Mutating a nanobody against an AsnC family regulator

The target is an AsnC family transcriptional regulator from Bacteroidota. Its site combines a helical patch with a neighbouring beta strand.

Target sequence: MKLDQTDIKLLELLQEDATLNNKELSLHLHLSVAATHERVKKLKTNGYIIKTVALLDRYKIGLGLISFSQVFLKAHTFDVLQEFEKEVILLPEVMECYQIAGSYDFMLRIVTKDMDSYNIFLRHKLSLLPHVNTVHTYFALSEVKSVTAYPLE

Starting nanobody (VHH): ELQLVESGGGLVQAGGSLTVSCAASGRTIDDFDAGWSRQAPGKERELVAGITTDGSTYYADTVKGRFTISRDNAKNTLYLQMNSLKPEDTAMYYCAADEFLNAFITRFYWGQGTQVTVSG

Backbone model:
């Protein structure tokens, strides 16, 4: 798959504002509307653009607490890791889960309403995940930067 | 370190009663938030009942009024008394304990489980 410079500019524009229509995009790219349409279609069908979503203000929807949990499992065999992974993806409070090459096994980014909601989540859901030995949790004091746009060449 | 061993599972008729036990060793169970969870075949594990270090209890809605959790500190044992059993209560029952080492670090302990089968 090869992206030309026009494709890169198109992706940069769409990462900033995905509501731009083909006419608006064509003006930025100095292309016809038809040529712009075909390029967007190609980028979608080739899987460069996977989906379009709205970004919400988490404070306005009542999700005021971000926490990061380091998960230490009892063992590190393939079966143990796989069983944990199958269950953790089912938890809507878990926004991201990364397997870590380091001193702990997984990093979770968790969003809850507040500390009381986090404690309920810990007791009722996190504690039920298979093979968990220890969880070290860090609470975010502020969200200094959170962006979705990748730097493109 | 804390070891948990469940016992008392078995086959029981619908409407019957059964007590499952969790023997703790190595540490004193009353230093932990402790509880019971269950997992039926093909289902996710669910919390059944718990008891905190200060003695407060909680129950899942599906078992409230039928199940009672208790702790005997002299025997270092956690109990789950199950009354009015239904076939839906059939599951592997796991004893669990949570250790809050500080506000940021939690350690989890689990037993290996005891099978409860409710016929009828």
């Amino acid at each position: 798959m090869k992206l030309d410079q026009t494709d890169i500019k198109l992706l940069e524009l769409l990462q900033e504002d995905a509501t731009l229509n083909n006419k608006e995009l064509s003006l930025h790219l100095h292309l016809s509307v038809a040529a712009t349409h075909e390029r967007v279609k190609k980028l979608k069908t080739n899987g460069y653009i996977i989906k379009t979503v709205a970004l919400l203000d988490r404070y306005k929807i009542g999700l005021g607490l971000i926490s990061f949990s380091q998960v230490f499992l009892k063992a590190h065999t393939f079966d143990v890791l796989q069983e944990f992974e199958k269950e953790v993806i089912l938890l809507p409070e878990v926004m991201e889960c990364y397997q870590i090459a380091g001193s702990y096994d997984f990093m979770l980014r968790i969003v809850t309403k507040d500390m009381d909601s986090y404690n309920i989540f810990l007791r009722h859901k996190l504690s039920l995940l298979p093979h968990v030995n220890t969880v070290h949790t860090y609470f975010a004091l502020s969200e200094v930067k959170s962006v979705t746009a990748y730097p493109l060449e | 370190e804390l070891q948990l061993v469940e016992s008392g599972g078995g086959l029981v008729q619908a409407g019957g009663s059964l007590t499952v036990s969790c023997a703790a060793s190595g540490r004193t169970i009353d230093d932990f938030d402790a509880g019971w969870s269950r997992q039926a075949p093909g289902k996710e594990r669910e919390l059944v009942a718990g008891i905190t270090t200060d003695g407060s209890t909680y129950y899942a809605d599906t078992v409230k009024g039928r199940f009672t959790i208790s702790r005997d500190n002299a025997k270092n044992t956690l109990y789950l008394q199950m009354n009015s059993l239904k076939p839906e209560d059939t599951a592997m029952y796991y004893c669990a304990a949570d250790e809050f080492l500080n506000a940021f670090i939690t350690r989890f302990y689990w037993g290996q489980g005891t099978q409860v089968t409710v016929s009828g």

All structures and outcomes here are computed, and none has been measured. Numbering runs sequentially along each chain, not by an antibody scheme.

The target's helical patch includes L122, R123, H124, S127 and L128, and its strand runs from N133 to F139. At the start, the binder's CDR3 pairs with that strand through backbone hydrogen bonds, while framework residues R45, L47 and W110 rest against the helical patch. All mutations are in the binder.

Mutant 1 is G50->D + R107->H. G50 in CDR2 has no stable target contact, and R107 in CDR3 grazes target N133 and T134. Predicted affinity is far lower, with no reliable binding pose. Aspartate may fit badly in a space left for glycine, but the two effects cannot be separated.

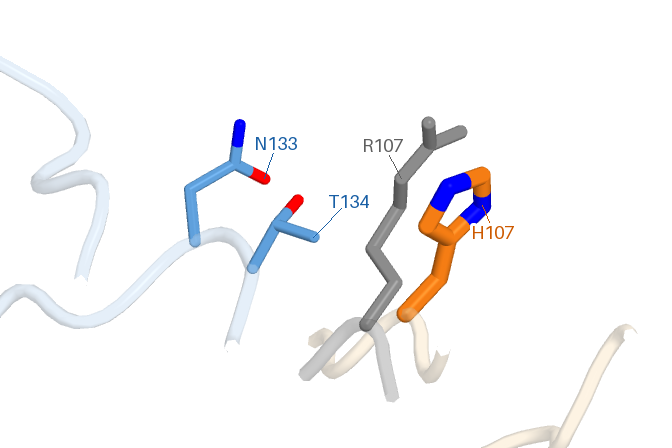
R107->H near target N133 and T134, with the mutant overlaid on the earlier pose, the old side chain gray, the new one orange and target residues blue. Here and below, any dashes link polar atoms that lie close in one sampled model; the discussion ignores those that don't recur across predictions.

Mutant 2 is G35->D + D98->Q + F104->T + I105->H. G35 in CDR1 makes no lasting contact, and D98 in CDR3 brushes target R123 and S127. F104 pairs with the backbone of target T137 and lies against F139, while I105 rests on target H136. The result is a large predicted loss, and the complex cannot be modelled with confidence. Removing hydrophobic side chains along the strand is one plausible cause.

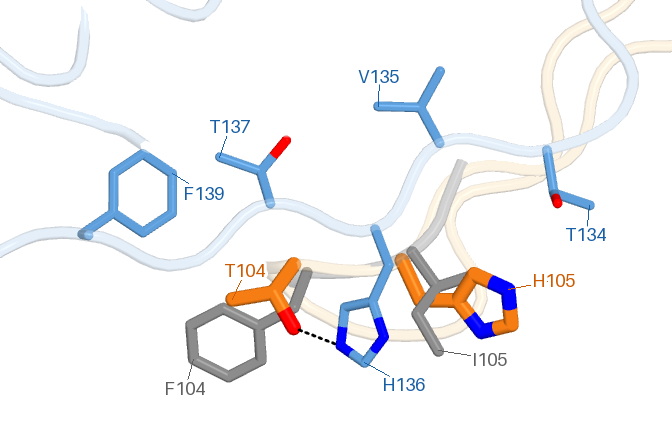
F104->T + I105->H beside target H136, T137 and F139.

Mutant 3 is I105->E alone, replacing the side chain against target H136. It is a far poorer predicted binder and has no dependable pose. Glutamate probably suits this spot badly because it adds charge at a packing contact and favors strands less than isoleucine does.

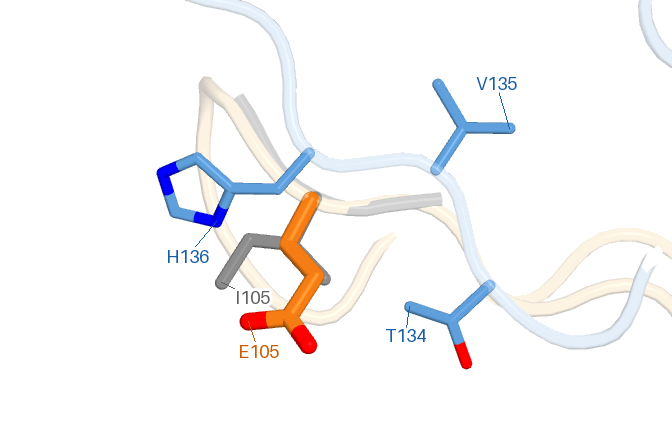
I105->E beside target T134, V135 and H136.

Mutant 4 is T106->V. In CDR3, T106 touches target L122 and pairs with the backbone of V135. The predicted effect is positive, and this mutant replaces the starting design as the current lead. V106 keeps the backbone bond, though the L122 contact is absent from this model, so contacts do not explain the gain. Exchanging a hydroxyl for a methyl may suit the nonpolar surroundings.

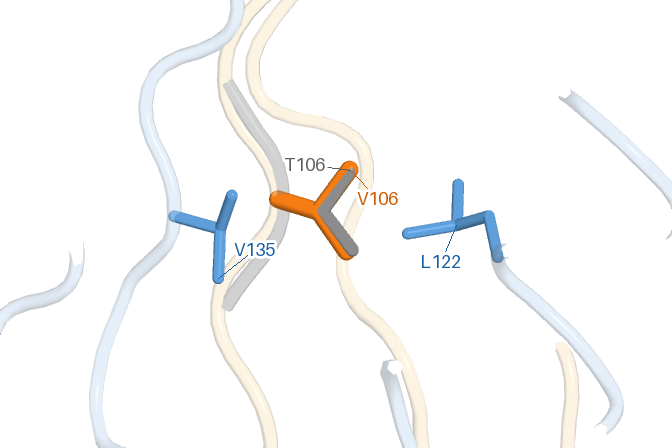
T106->V with target L122 and V135.

Mutant 5 is Y58->E + D98->W + F100->Y + R107->K. Y58 in CDR2 leans on target H124, and F100 in CDR3 on target L122. D98 only skims target S127, as R107 does target N133 and T134. This mutant outperforms the current lead in silico, and all four mutations carry forward.

E58 now hydrogen-bonds to target H124. W98 lies against target R123 and S127 and hydrogen-bonds to the serine. Y100 keeps target L122 and adds a hydrogen bond to R123, while K107 settles against target N133. Elsewhere, binder D33 and L47 meet target R123, and binder W110 bonds to the backbone of target S127. Surrounding the arginine with aromatic and polar groups probably helps, though no single mutation can take the credit here.

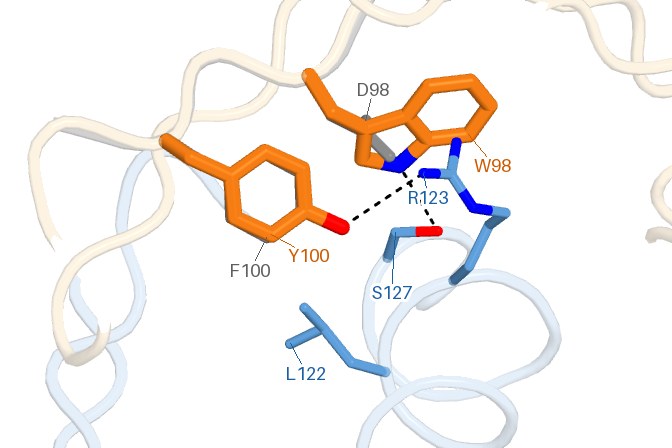
D98->W + F100->Y with target L122, R123 and S127.

Mutant 6 is A103->P + F108->M, both in CDR3. A103 grazes target F139. F108 contacts target L122, S127, V132 and V135 and pairs with the backbone of N133. Predicted affinity is higher, making this the current lead. P103 has no stable contact, and M108 retains only target S127, V132 and the N133 bond. Target S127 also loses its packing with binder W98 and its bond to W110. These thinner contacts do not explain the gain, although proline might stiffen the loop in a useful shape.

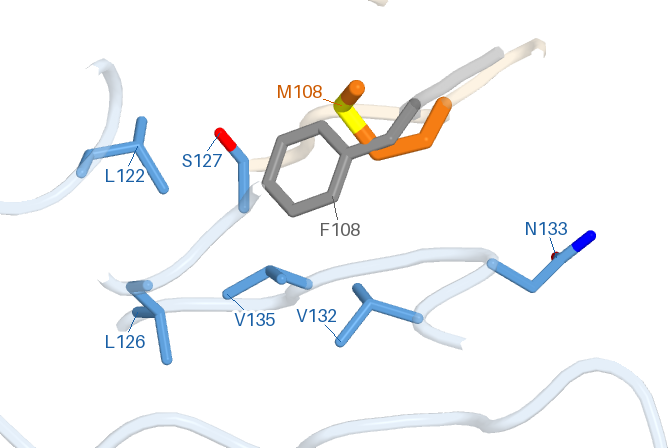
F108->M among target L122, S127, V132, N133 and V135.

Mutant 7 is E58->I + K107->R. In the current lead, E58 forms a salt bridge with target R123 and a hydrogen bond to H124, while K107 lightly touches target N133 and T134. A large predicted loss follows, with no reliable pose. Isoleucine can make neither of the glutamate's polar interactions, which may be the cause.

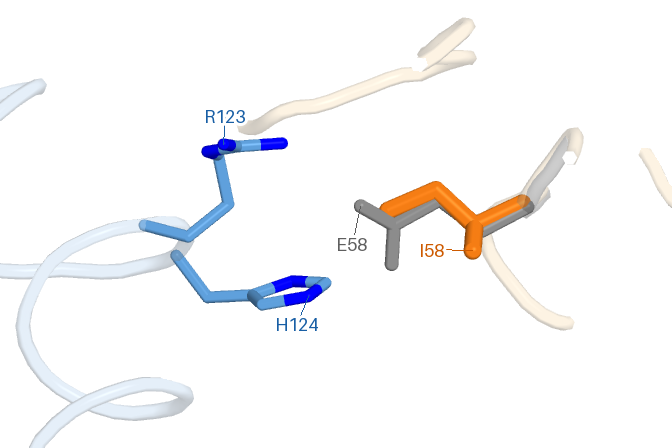
E58->I near target R123 and H124, overlaid on the earlier pose.

Mutant 8 is E58->K + I105->L + K107->T + M108->N. On the target, E58 engages R123 and H124, I105 meets H136, K107 skims N133 and T134, and M108 contacts S127, V132 and the N133 backbone. It underperforms badly in silico, and its placement is uncertain. Lysine could repel target R123, and asparagine is a polar partner for target V132, but neither effect is isolated.

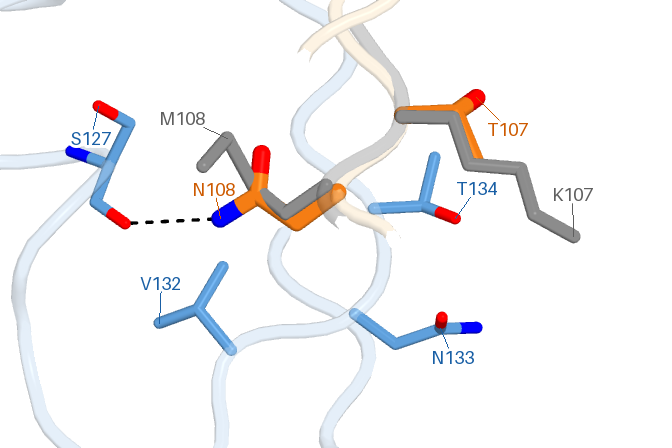
K107->T + M108->N with target S127, V132, N133 and T134.

Mutant 9 is F104->Y + V106->I. The old side chains rest on target F139 and L122 respectively, and their backbones pair with target T137 and V135. The predicted effect is negative. Both new residues preserve those contacts, but binder Y100 loses its hold on target L122 and R123. The added bulk may shift that part of CDR3.

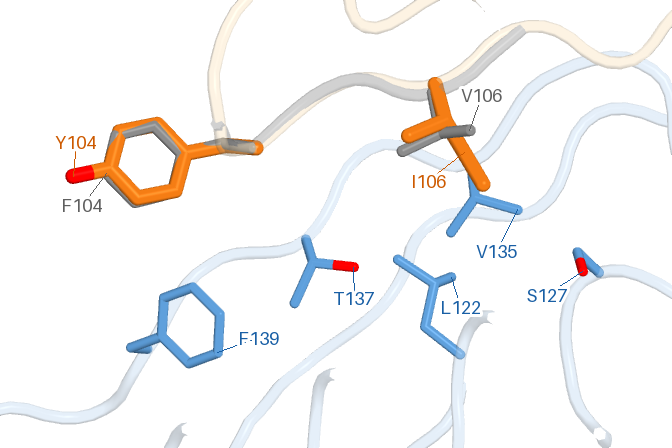
F104->Y + V106->I with target L122, V135, T137 and F139.

Mutant 10 is W98->Y + V106->F + K107->H + M108->T. On the target, W98 engages R123 and S127, V106 meets L122 and V135, K107 brushes N133 and T134, and M108 touches S127, V132 and N133. Predicted affinity is much lower, and no trustworthy pose emerges. Phenylalanine may crowd the space that valine fills, though any of the four mutations could contribute.

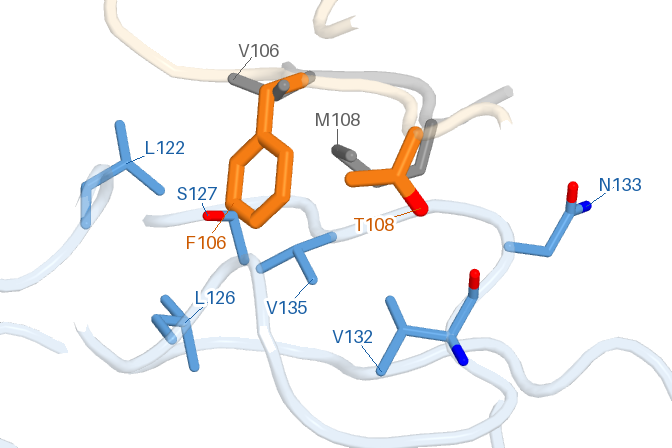
V106->F + M108->T among target L122, S127, V132 and V135.

Mutant 11 is A34->L, at a CDR1 position with no lasting target contact. Predicted affinity is essentially unchanged, and the mutation is not kept. Leucine also makes no stable contact, which probably explains the indifference.

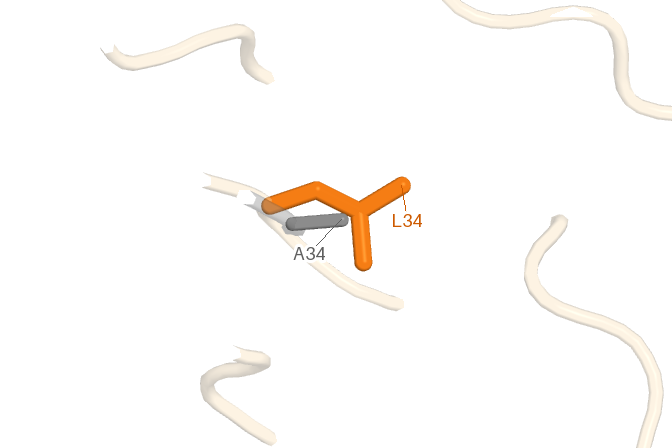
A34->L, with no target residue near enough to draw.

Mutant 12 is K107->R, where lysine grazes target N133 and T134. The predicted effect is about neutral, so the current lead keeps lysine. Arginine touches the same residues just as lightly. This points to E58->I as the likely source of the loss in mutant 7.

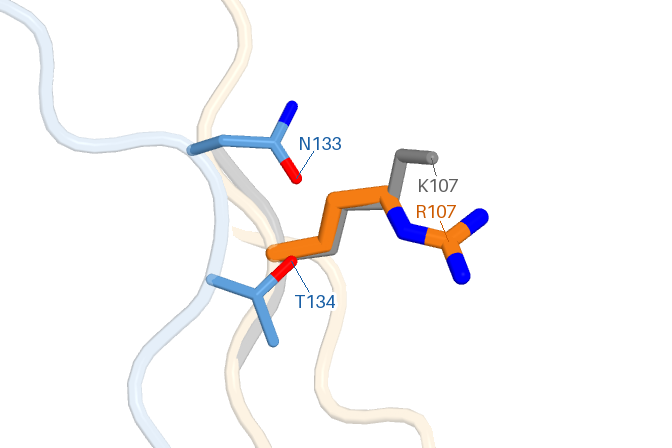
K107->R beside target N133 and T134.

Mutant 13 is W98->D, restoring the starting residue where tryptophan lies against target R123 and bonds to S127. It is a much poorer predicted binder. D98 only brushes target S127. Binder D33 and L47 stop packing against target R123, and Y100 loses its bond to it, although M108 gains contact with target V135. The indole ring appears to organize several contacts around the arginine.

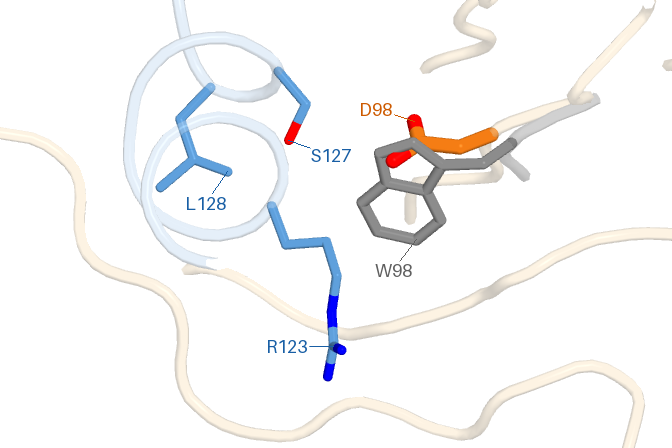
W98->D with target R123, S127 and L128.

Mutant 14 is W98->E, replacing the same ring at target R123 and S127 with a longer acid. The predicted loss is large. E98 does form a salt bridge with target R123, but the same contacts from binder D33, L47 and Y100 disappear. Charge pairing here seemingly cannot replace a broad aromatic surface.

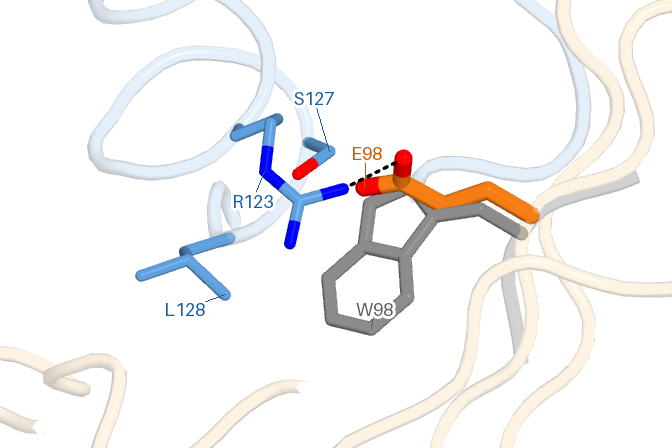
W98->E with target R123, S127 and L128.

Mutant 15 is D33->T + Y100->R + F104->D + I105->V. D33 in CDR1 sits against target R123 in a salt bridge, and Y100 engages target L122 and R123. F104 contacts target T137 and F139, and I105 meets target H136. The predicted effect is strongly negative. T33 scarcely reaches target R123, and R100 only skims target N119 and L122. D104 keeps the backbone bond to target T137 but trades F139 for packing and a hydrogen bond with H136, which V105 also touches. Weaker contacts at both the arginine and the hydrophobic surfaces probably contribute.

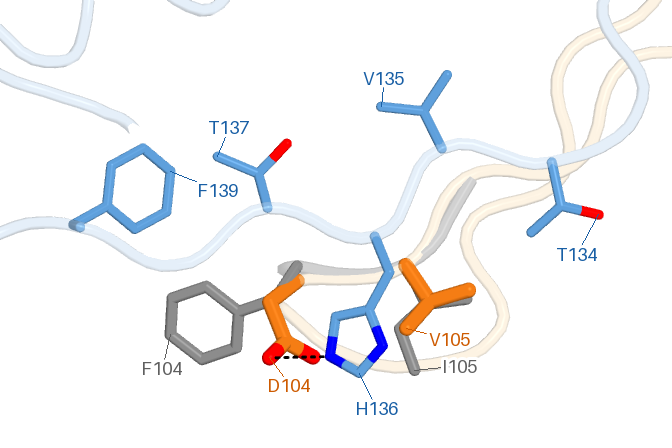
F104->D + I105->V beside target H136, T137 and F139.

The best design is mutant 6, carrying Y58->E + D98->W + F100->Y + A103->P + T106->V + R107->K + F108->M. It is a far better predicted binder than the start, with moderate confidence in its modelled interface.

Final sequence: ELQLVESGGGLVQAGGSLTVSCAASGRTIDDFDAGWSRQAPGKERELVAGITTDGSTEYADTVKGRFTISRDNAKNTLYLQMNSLKPEDTAMYYCAAWEYLNPFIVKMYWGQGTQVTVSG

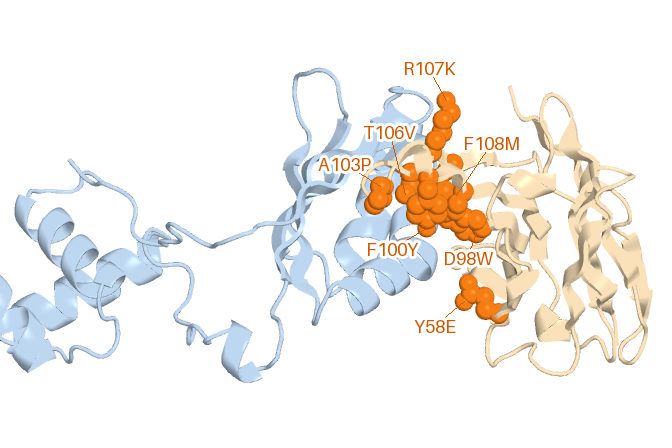
The whole final complex, with the target pale blue, the binder pale orange and side chains that differ from the start as orange spheres.

The predictions favor a binder that pairs with the target strand and surrounds target R123. Along the strand, binder positions 104, 106 and 108 supply backbone bonds to target T137, V135 and N133. The favored side chains are nonpolar: phenylalanine at 104 against target F139, isoleucine at 105 against H136, compact valine at 106 near L122, and methionine at 108 against V132. Around target R123, the favored set is tryptophan at binder position 98, tyrosine at 100 and acids at 33 and 58. Framework L47 covers target R123 and H124, and W110 covers L128.

Single mutations support the choices at binder positions 98, 105 and 106, while the others rest on combined mutations and modelled contacts. Leucine at 34 and arginine at 107 are tolerated. The predictions argue against acids at 98 or 105 and, less directly, against removing the acid at 58, putting small polar residues at 104 or adding bulk at 106.